The target is a DUF3293 domain-containing protein from Acidobacteriota, or possibly one domain of it: MRCCRRPGTTSLRAELLAAYRRTEYRVDDAGYALVLRVGVPSEQLRRCHDAFGVTCSAFITAWNPRSTPTPREQNDLAMTRLEQALAAPGCRWLRGEGVDPEEEWPGEPSVLVLGLDEAAALAIARRFDQYAIVWSGADATPRLVMA

The starting binder is an antibody Fv: VH: EVQLVQSGPELKKPGASVKVSCKASGYLSTSYYINWVRQAPGQGLEWMGWIDTSTGEPTYADDFKGRFVFSLDTSVSTAYLQISSLKAEDTAVYYCERRLGRRNWGQGTLVTVSS VL: DIQVTQSPSSLSASVGDRVTITCITSTDVKIALNWYQQKPGKVPKLLISGVDYLEPGVPSRFSGSGSGTDFTLTISSLQPEDVATYYCLQINPNSGTFGQGTKVEIK

Modelled complex:
Amino acid sequence: MRCCRRPGTTSLRAELLAAYRRTEYRVDDAGYALVLRVGVPSEQLRRCHDAFGVTCSAFITAWNPRSTPTPREQNDLAMTRLEQALAAPGCRWLRGEGVDPEEEWPGEPSVLVLGLDEAAALAIARRFDQYAIVWSGADATPRLVMA
Amino acid sequence: EVQLVQSGPELKKPGASVKVSCKASGYLSTSYYINWVRQAPGQGLEWMGWIDTSTGEPTYADDFKGRFVFSLDTSVSTAYLQISSLKAEDTAVYYCERRLGRRNWGQGTLVTVSS
Amino acid sequence: DIQVTQSPSSLSASVGDRVTITCITSTDVKIALNWYQQKPGKVPKLLISGVDYLEPGVPSRFSGSGSGTDFTLTISSLQPEDVATYYCLQINPNSGTFGQGTKVEIK
């Protein structure tokens, strides 16, 4: 979940938050196809939670730390490290991508981590220098949470 | 923005081979799937399979195992469909589609197989 | 492979009519069923992903529903620009199958 910084008179934080809110958080893995939007309850996500026996999930990335465009090789390595960090506690995850519907920035490889509580998800986001995560609880409503 | 640009139309004789390319412009990630879809003239869409752009590993629908080969060249962000031993029934428009995105269909490549 | 039966194969309706297109799969698909629109001479366009998510820019008169094996695309008030062939696509980890298509025309 990334947005390019822009110099100018508009708050960079406000532009970043707007970008996160318009982003489509897509999952397509293991027979699950989801499109999550901040603030929009998702029946697709609720059925996914039920199928995996969980009541929450976190959509996170290691791509472009600090919302800074980063070379592909470094981003790929960061995602591998994220997957390794998730393997240690035995988390399951599905492959996803953050997609800009306005096409102002390229998509960012991401993961939907099943059963990861909000505090743990924020700790991982901070470890990977990410400004925000999208976390969904029992109501299957994705929420933007700042790290 | 990501766009999928396919190679131009092909006219082939039965028994020949063809290789269709699908180049992603603006592509910064190798973590996508590229679907291949066929549409014979006046017919519906047929899913042929996909290739995982992160591993290069293809998956084929049952009817497309054999003469159809998906491949990938990540250095130029290009996926390929190769069809060998072409038959008249292979005449179709061949599309690539990015599975994880939306709106990411290539423009299609007409392959005509005629004696 | 999973079989997908799409019905009807064609329909003709008046502007303003409610139109319903159905896809039935041979086995329970999870939540991976998409709907596509193809206008004559054009490339296909994704309308609805994951059963019920309306893609950006798609008019709100389109909706998707269903679960298990039964899935529906609905156009609440048919418009002239909706003349097209519609396809569902089921997606599983190792397969995909399009329905045979539904051609929608105006009377």
């Amino acid at each position: 979940m990334r947005c390019c910084r822009r110099p100018g008179t508009t708050s960079l934080r406000a532009e970043l938050l707007a970008a996160y809110r318009r982003t489509e958080y897509r999952v397509d893995d293991a027979g699950y196809a989801l499109v999550l939007r901040v603030g929009v309850p998702s029946e697709q996500l609720r059925r996914c939670h039920d199928a995996f026996g969980v009541t929450c999930s976190a959509f996170i990335t290691a791509w472009n730390p600090r919302s800074t465009p980063t070379p592909r090789e470094q981003n790929d390595l960061a995602m591998t490290r994220l997957e390794q960090a998730l393997a240690a506690p035995g988390c399951r995850w599905l492959r996803g991508e953050g997609v800009d519907p306005e096409e102002e920035w390229p998509g960012e490889p991401s993961v939907l981590v099943l059963g990861l509580d909000e505090a743990a998800a924020l700790a991982i986001a901070r470890r990977f220098d990410q400004y925000a995560i999208v976390w969904s609880g029992a109501d299957a409503t994705p929420r933007l949470v700042m790290a | 923005e990501v766009q999928l640009v396919q190679s131009g139309p092909e006219l082939k004789k039965p028994g020949a081979s063809v290789k269709v390319s699908c180049k992603a412009s603006g592509y910064l990630s190798t973590s996508y799937y590229i679907n291949w879809v066929r549409q014979a003239p006046g017919q519906g869409l047929e899913w042929m399979g996909w290739i995982d752009t992160s591993t290069g590993e293809p998956t084929y629908a049952d009817d497309f195992k054999g003469r159809f080969v998906f491949s990938l060249d990540t250095s130029v962000s290009t996926a390929y469909l190769q069809i060998s031993s072409l038959k008249a029934e292979d005449t179709a428009v061949y599309y690539c589609e990015r599975r994880l995105g939306r709106r990411n269909w290539g423009q299609g490549t007409l392959v005509t197989v005629s004696s | 492979d999973i079989q997908v039966t799409q019905s009807p194969s064609s329909l003709s309706a008046s502007v303003g009519d409610r139109v319903t297109i159905t896809c039935i799969t041979s086995t329970d698909v999870k939540i991976a069923l998409n709907w596509y629109q193809q206008k004559p001479g054009k490339v296909p366009k994704l309308l609805i992903s994951g059963v019920d998510y309306l893609e950006p820019g798609v008019p709100s008169r389109f909706s998707g529903s269903g679960s298990g094996t039964d899935f529906t695309l609905t156009i609440s008030s048919l418009q002239p620009e909706d003349v097209a062939t519609y396809y569902c696509l089921q997606i599983n980890p190792n397969s995909g199958t399009f329905g045979q298509g539904t051609k929608v025309e105006i009377k």

The site spans strands carrying E24, R26, D28, R95 and E97, together with nearby loops and helices. At the outset, heavy D52, R98 and R99 form salt bridges with target R95, E97 and D28, respectively, while the light chain lies against target G31, Y32 and V35. From here on, binder residues are labelled heavy or light, and unlabelled residues are the target's. Numbering is sequential along each chain. All structures and binding effects come from computation, and none has been measured.

Round 1 makes heavy S31N/S54K. Both serines only graze R95, and heavy S31 also brushes P109. The predicted effect on binding is strongly favorable, and the pair enters the running best. Both new side chains pack on R95, and heavy K54 forms a salt bridge with E83. Their longer reach probably outweighs placing a positive charge near R95, though neither substitution is tested alone.

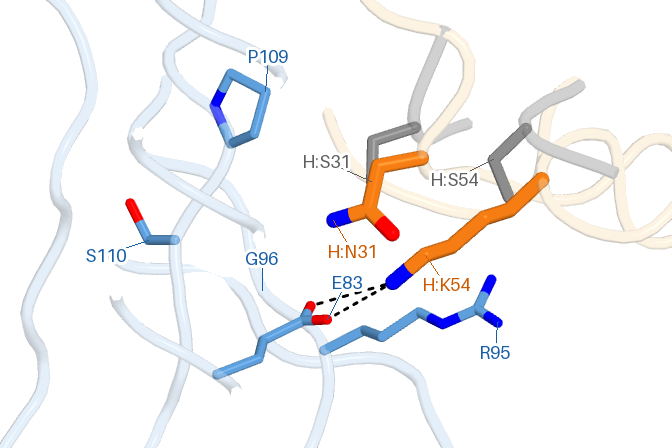
Heavy S31N/S54K near E83, R95 and P109, with old side chains in gray, new ones in orange and target residues in blue. Each close-up shows one of several predicted models, with close polar atoms joined by dashes; the text goes by what most predictions agree on, which may be fewer bonds.

Round 2 makes light A32S, where the alanine packs on G31. This binder is a stronger predicted hit than the running best and replaces it. The serine makes a backbone-to-backbone hydrogen bond with G31, packs on A33 and hydrogen-bonds to the A33 backbone. A small polar side chain seems well suited to this exposed main chain.

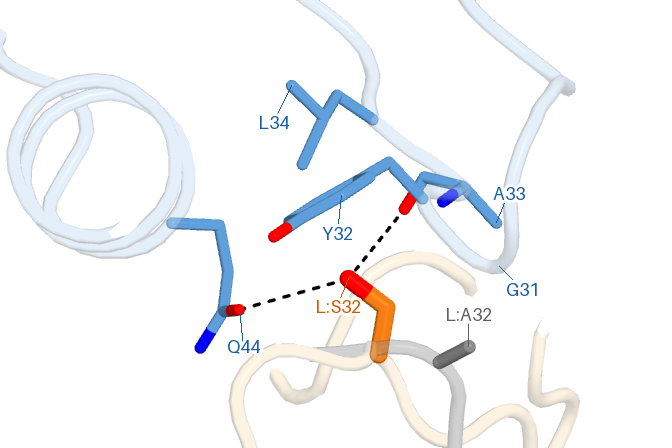
Light A32S beside G31, Y32 and A33.

Round 3 combines heavy L28Y with light S32F. The leucine packs on R72 and hydrogen-bonds to it through its own backbone, while the serine bonds to G31 and A33. With both introduced into the running best, predicted binding declines sharply. Heavy Y28 keeps the backbone bond but loses the packing. Light F32 packs on G31, Y32 and A33 without the serine's hydrogen bonds, probably a poor trade, though either substitution could be responsible.

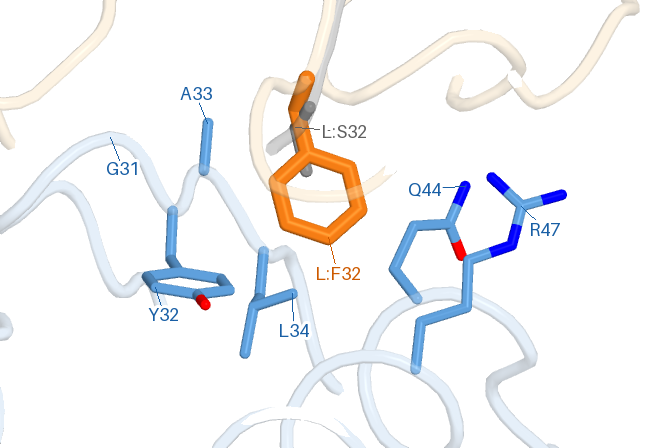
Light S32F with G31, Y32 and A33.

Round 4 makes light S32A/Y53F, removing the hydroxyl from the serine beside A33 and from a tyrosine that hydrogen-bonds to E24 and packs on E24, V35 and R37. The pair may render the binder less potent than the running best. Light A32 keeps the G31 backbone bond but loses A33, and light F53 retains only V35. Undoing round 2 could explain the drop, so the tyrosine's share is unclear.

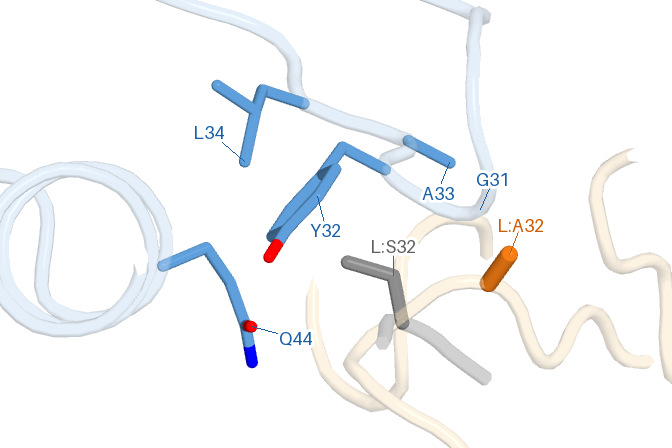
Light S32A next to G31 and A33.

Round 5 makes heavy Y27R/D52G. The tyrosine lies against W63, E97, G107 and P109, and the aspartate pairs with R95. The computed effect is strongly unfavorable. No reliable binding pose emerges, so there are no new contacts to read. Losing aromatic packing and a salt bridge together is a plausible cause.

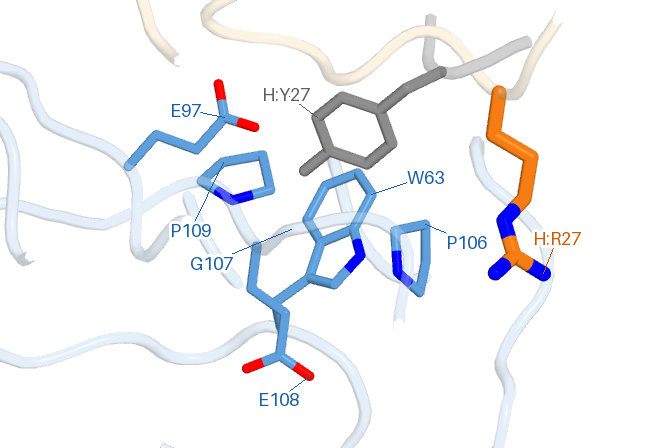
Heavy Y27R with W63, E97, G107 and P109.

Round 6 makes light Y53W, again replacing the tyrosine that meets E24, V35 and R37. The result is a weaker predicted hit than the running best. Tryptophan still packs on V35 and R37 but, like phenylalanine, loses E24. This suggests that the position needs tyrosine's hydroxyl as well as a ring.

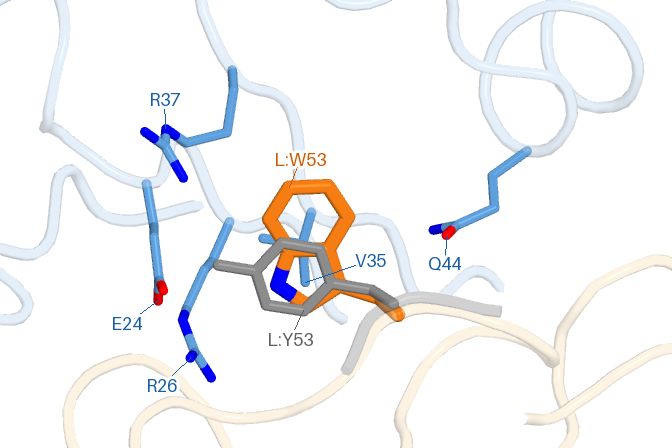
Light Y53W among E24, V35 and R37.

Round 7 makes heavy S29F/N31Q. The serine packs on W63 and P109. The asparagine now packs on R95 and P109 and hydrogen-bonds to the backbones of G96 and S110. When the pair is introduced, modelled binding falls steeply. Glutamine keeps the asparagine's contacts, whereas phenylalanine leaves the serine's partners and just skims R72. The bulky ring is the likelier cause, although it is not isolated.

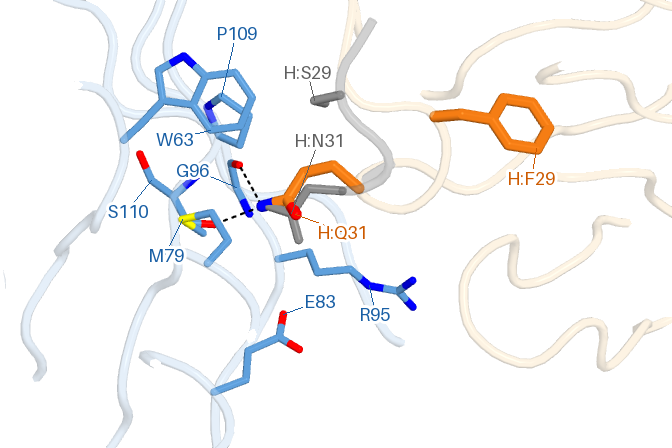
Heavy S29F/N31Q near W63, R95, G96, P109 and S110.

Round 8 pairs heavy S29R with light G50E. The serine sits against W63 and P109, and the glycine is only just in reach of A33 and Q44. These substitutions may leave the binder far less potent than the running best. The complex cannot be modelled with confidence. Both put long, charged side chains in place of tiny residues, so crowding is one possibility.

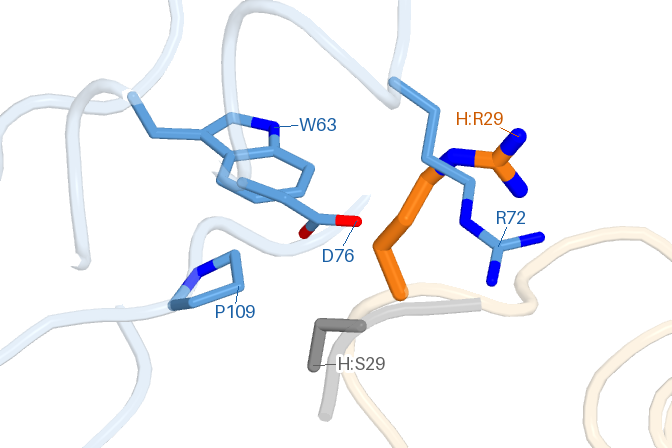
Heavy S29R with W63, R72 and P109.

Round 9 combines heavy N31M with light S32H, replacing residues that hydrogen-bond to the target backbone, at G96 and S110 and at G31 and A33, respectively. The prediction is strongly unfavorable. Again there is no dependable pose. Methionine cannot reproduce an amide's hydrogen bonds and histidine is much larger than serine, so either may be at fault.

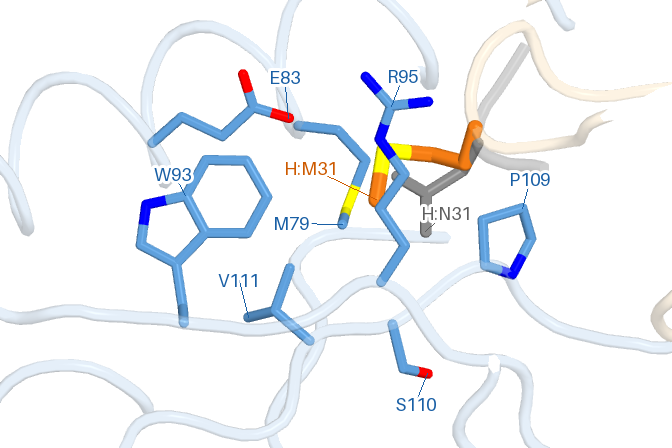
Heavy N31M near R95, P109 and S110.

Round 10 makes heavy K54R, where the lysine pairs with E83 and packs on R95. This binder is a weaker predicted hit than the running best. Arginine keeps both contacts and brings its charge close to R95, while heavy Y27 loses E97 and G107. Repulsion may contribute, but lysine was similarly close in round 1, so the contacts do not fully explain the drop.

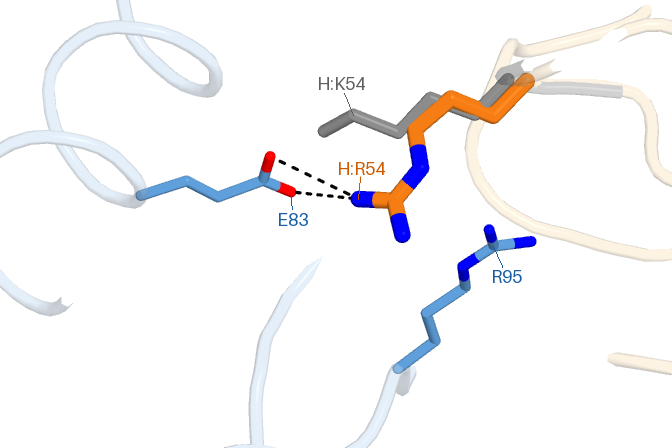
Heavy K54R with E83 and R95.

Round 11 makes heavy R98D, at the arginine that forms a salt bridge with E97. When it enters the running best, predicted binding declines sharply. The model finds no convincing pose. The charge reversal probably turns attraction to E97 into repulsion, and here no second substitution clouds the result.

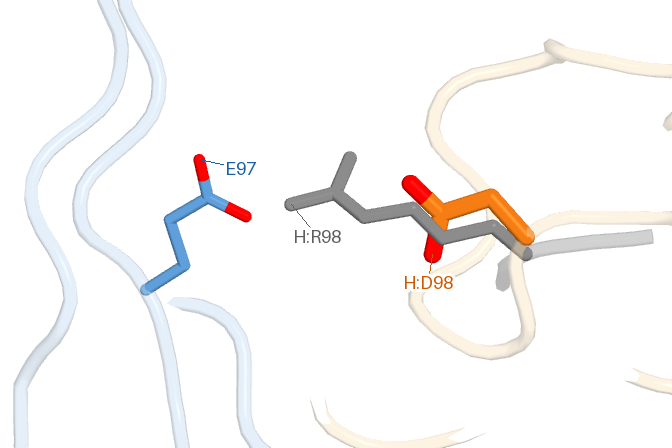
Heavy R98D and E97.

Round 12 makes heavy K54R/R102D. The lysine meets E83 and R95. The arginine packs on V99, P101 and E103, hydrogen-bonds to the P101 backbone and pairs with E103. The binder is expected to be far less potent than the running best. Heavy R54 behaves as before, and heavy D102 makes no lasting contact. The loss exceeds that of heavy K54R alone, suggesting that a short acid fits poorly beside E103.

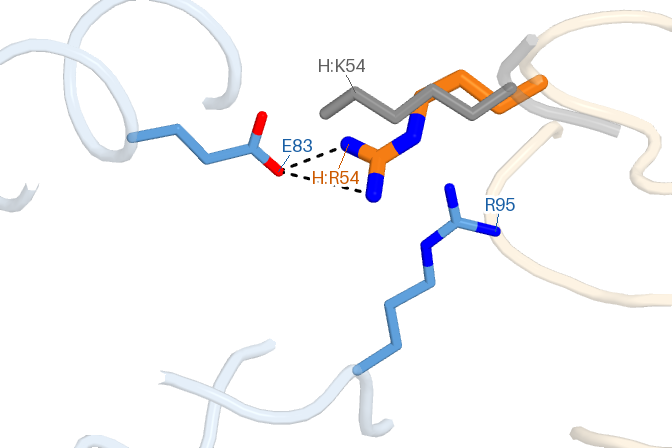
Heavy K54R beside E83 and R95.

Round 13 makes light K30P/P56I. The lysine packs on Y32 and A51, and the proline only brushes E24 and R26. The predicted effect is favorable, and both join the running best. Light P30 keeps Y32, and light I56 packs on P101. The added hydrophobic contact may help, as may a stiffer loop at light P30, but their shares cannot be separated.

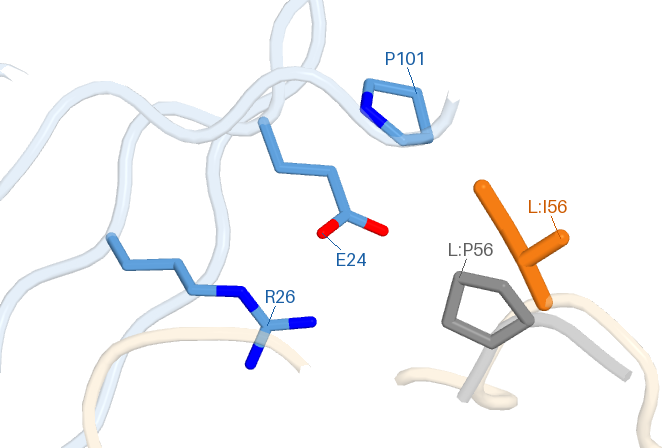
Light P56I with E24, R26 and P101.

Round 14 combines heavy G101D with light I31L. The glycine grazes R26, E97 and V99, and the isoleucine now scarcely reaches G31. This is a much weaker predicted hit than the running best. Light L31 packs on Y32, Q44, R47 and C48, but heavy D101 only skims V99, and its neighbors heavy L100 and R102 lose G96 and V99, respectively. An acid near E97, or the loss of glycine's flexibility, may disturb this loop.

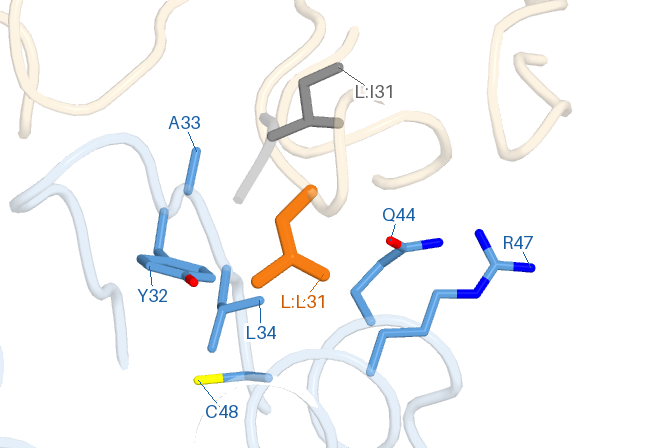
Light I31L near Y32, Q44, R47 and C48, with the old binder laid onto the new pose.

Round 15 makes heavy Y27F with light I31F. The tyrosine now hydrogen-bonds to R72, and the isoleucine lies just within reach of G31. With these introduced, predicted binding holds steady, and the running best is unchanged. Heavy F27 has no persistent contact, while light F31 packs on Y32 and R47 and makes a backbone bond with A33. Gain and loss may cancel.

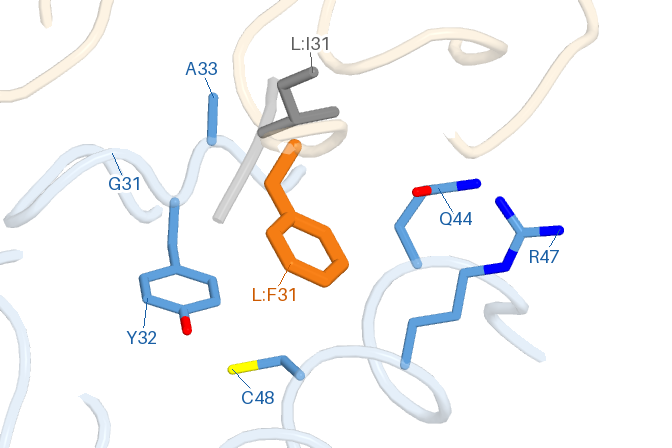
Light I31F with Y32, A33 and R47.

Round 16 makes light P30F/P93Y. The first proline packs on Y32, and the second on A30 and G31. The pair may render the binder less potent than the running best. Light F30 has no stable partner, and light Y93 keeps only A30. The compact prolines probably fit this surface, or shape their loops, better than larger rings do.

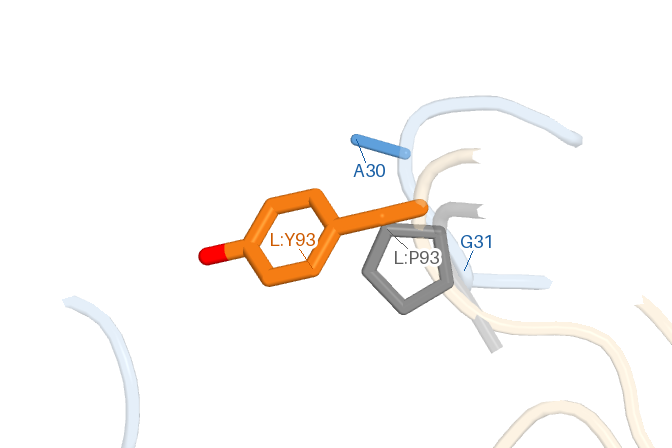
Light P93Y beside A30 and G31.

The overall best is the round 13 design, carrying heavy S31N/S54K and light K30P/A32S/P56I. It has a confidently modelled interface and is predicted to bind far better than the start: VH: EVQLVQSGPELKKPGASVKVSCKASGYLSTNYYINWVRQAPGQGLEWMGWIDTKTGEPTYADDFKGRFVFSLDTSVSTAYLQISSLKAEDTAVYYCERRLGRRNWGQGTLVTVSS VL: DIQVTQSPSSLSASVGDRVTITCITSTDVPISLNWYQQKPGKVPKLLISGVDYLEIGVPSRFSGSGSGTDFTLTISSLQPEDVATYYCLQINPNSGTFGQGTKVEIK

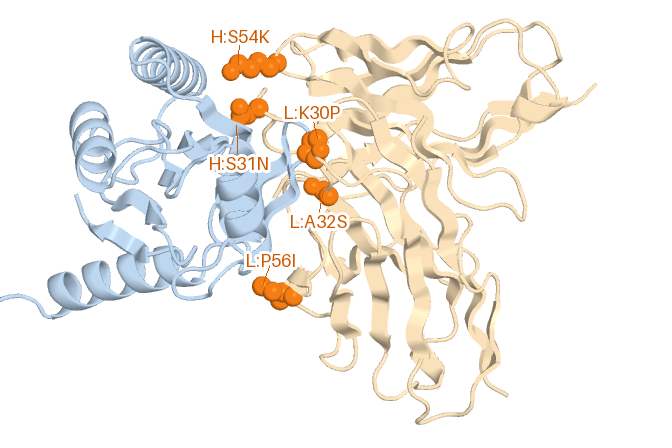
The final complex, with the target in pale blue, the binder in pale orange and side chains that differ from the start as orange spheres.

Against this target, the predictions favor complementary charges on the heavy chain: arginine at heavy 98 for E97, arginine at heavy 102 for E103, and lysine over arginine at heavy 54 for E83. Heavy D52 pairs with R95, heavy R99 pairs with D28, and heavy L100 packs across the strands, though none is tested alone. On the light chain, they favor well-placed hydroxyls, with serine at light 32 for the A33 backbone and tyrosine at light 53 for E24.

Paired substitutions give softer support for asparagine at heavy 31, prolines at light 30 and 93, and isoleucine at light 56 against P101. The predictions argue against acids at heavy 98 and 102 and, less certainly, against an acid at heavy 101 or bulky side chains at heavy 29 and light 32.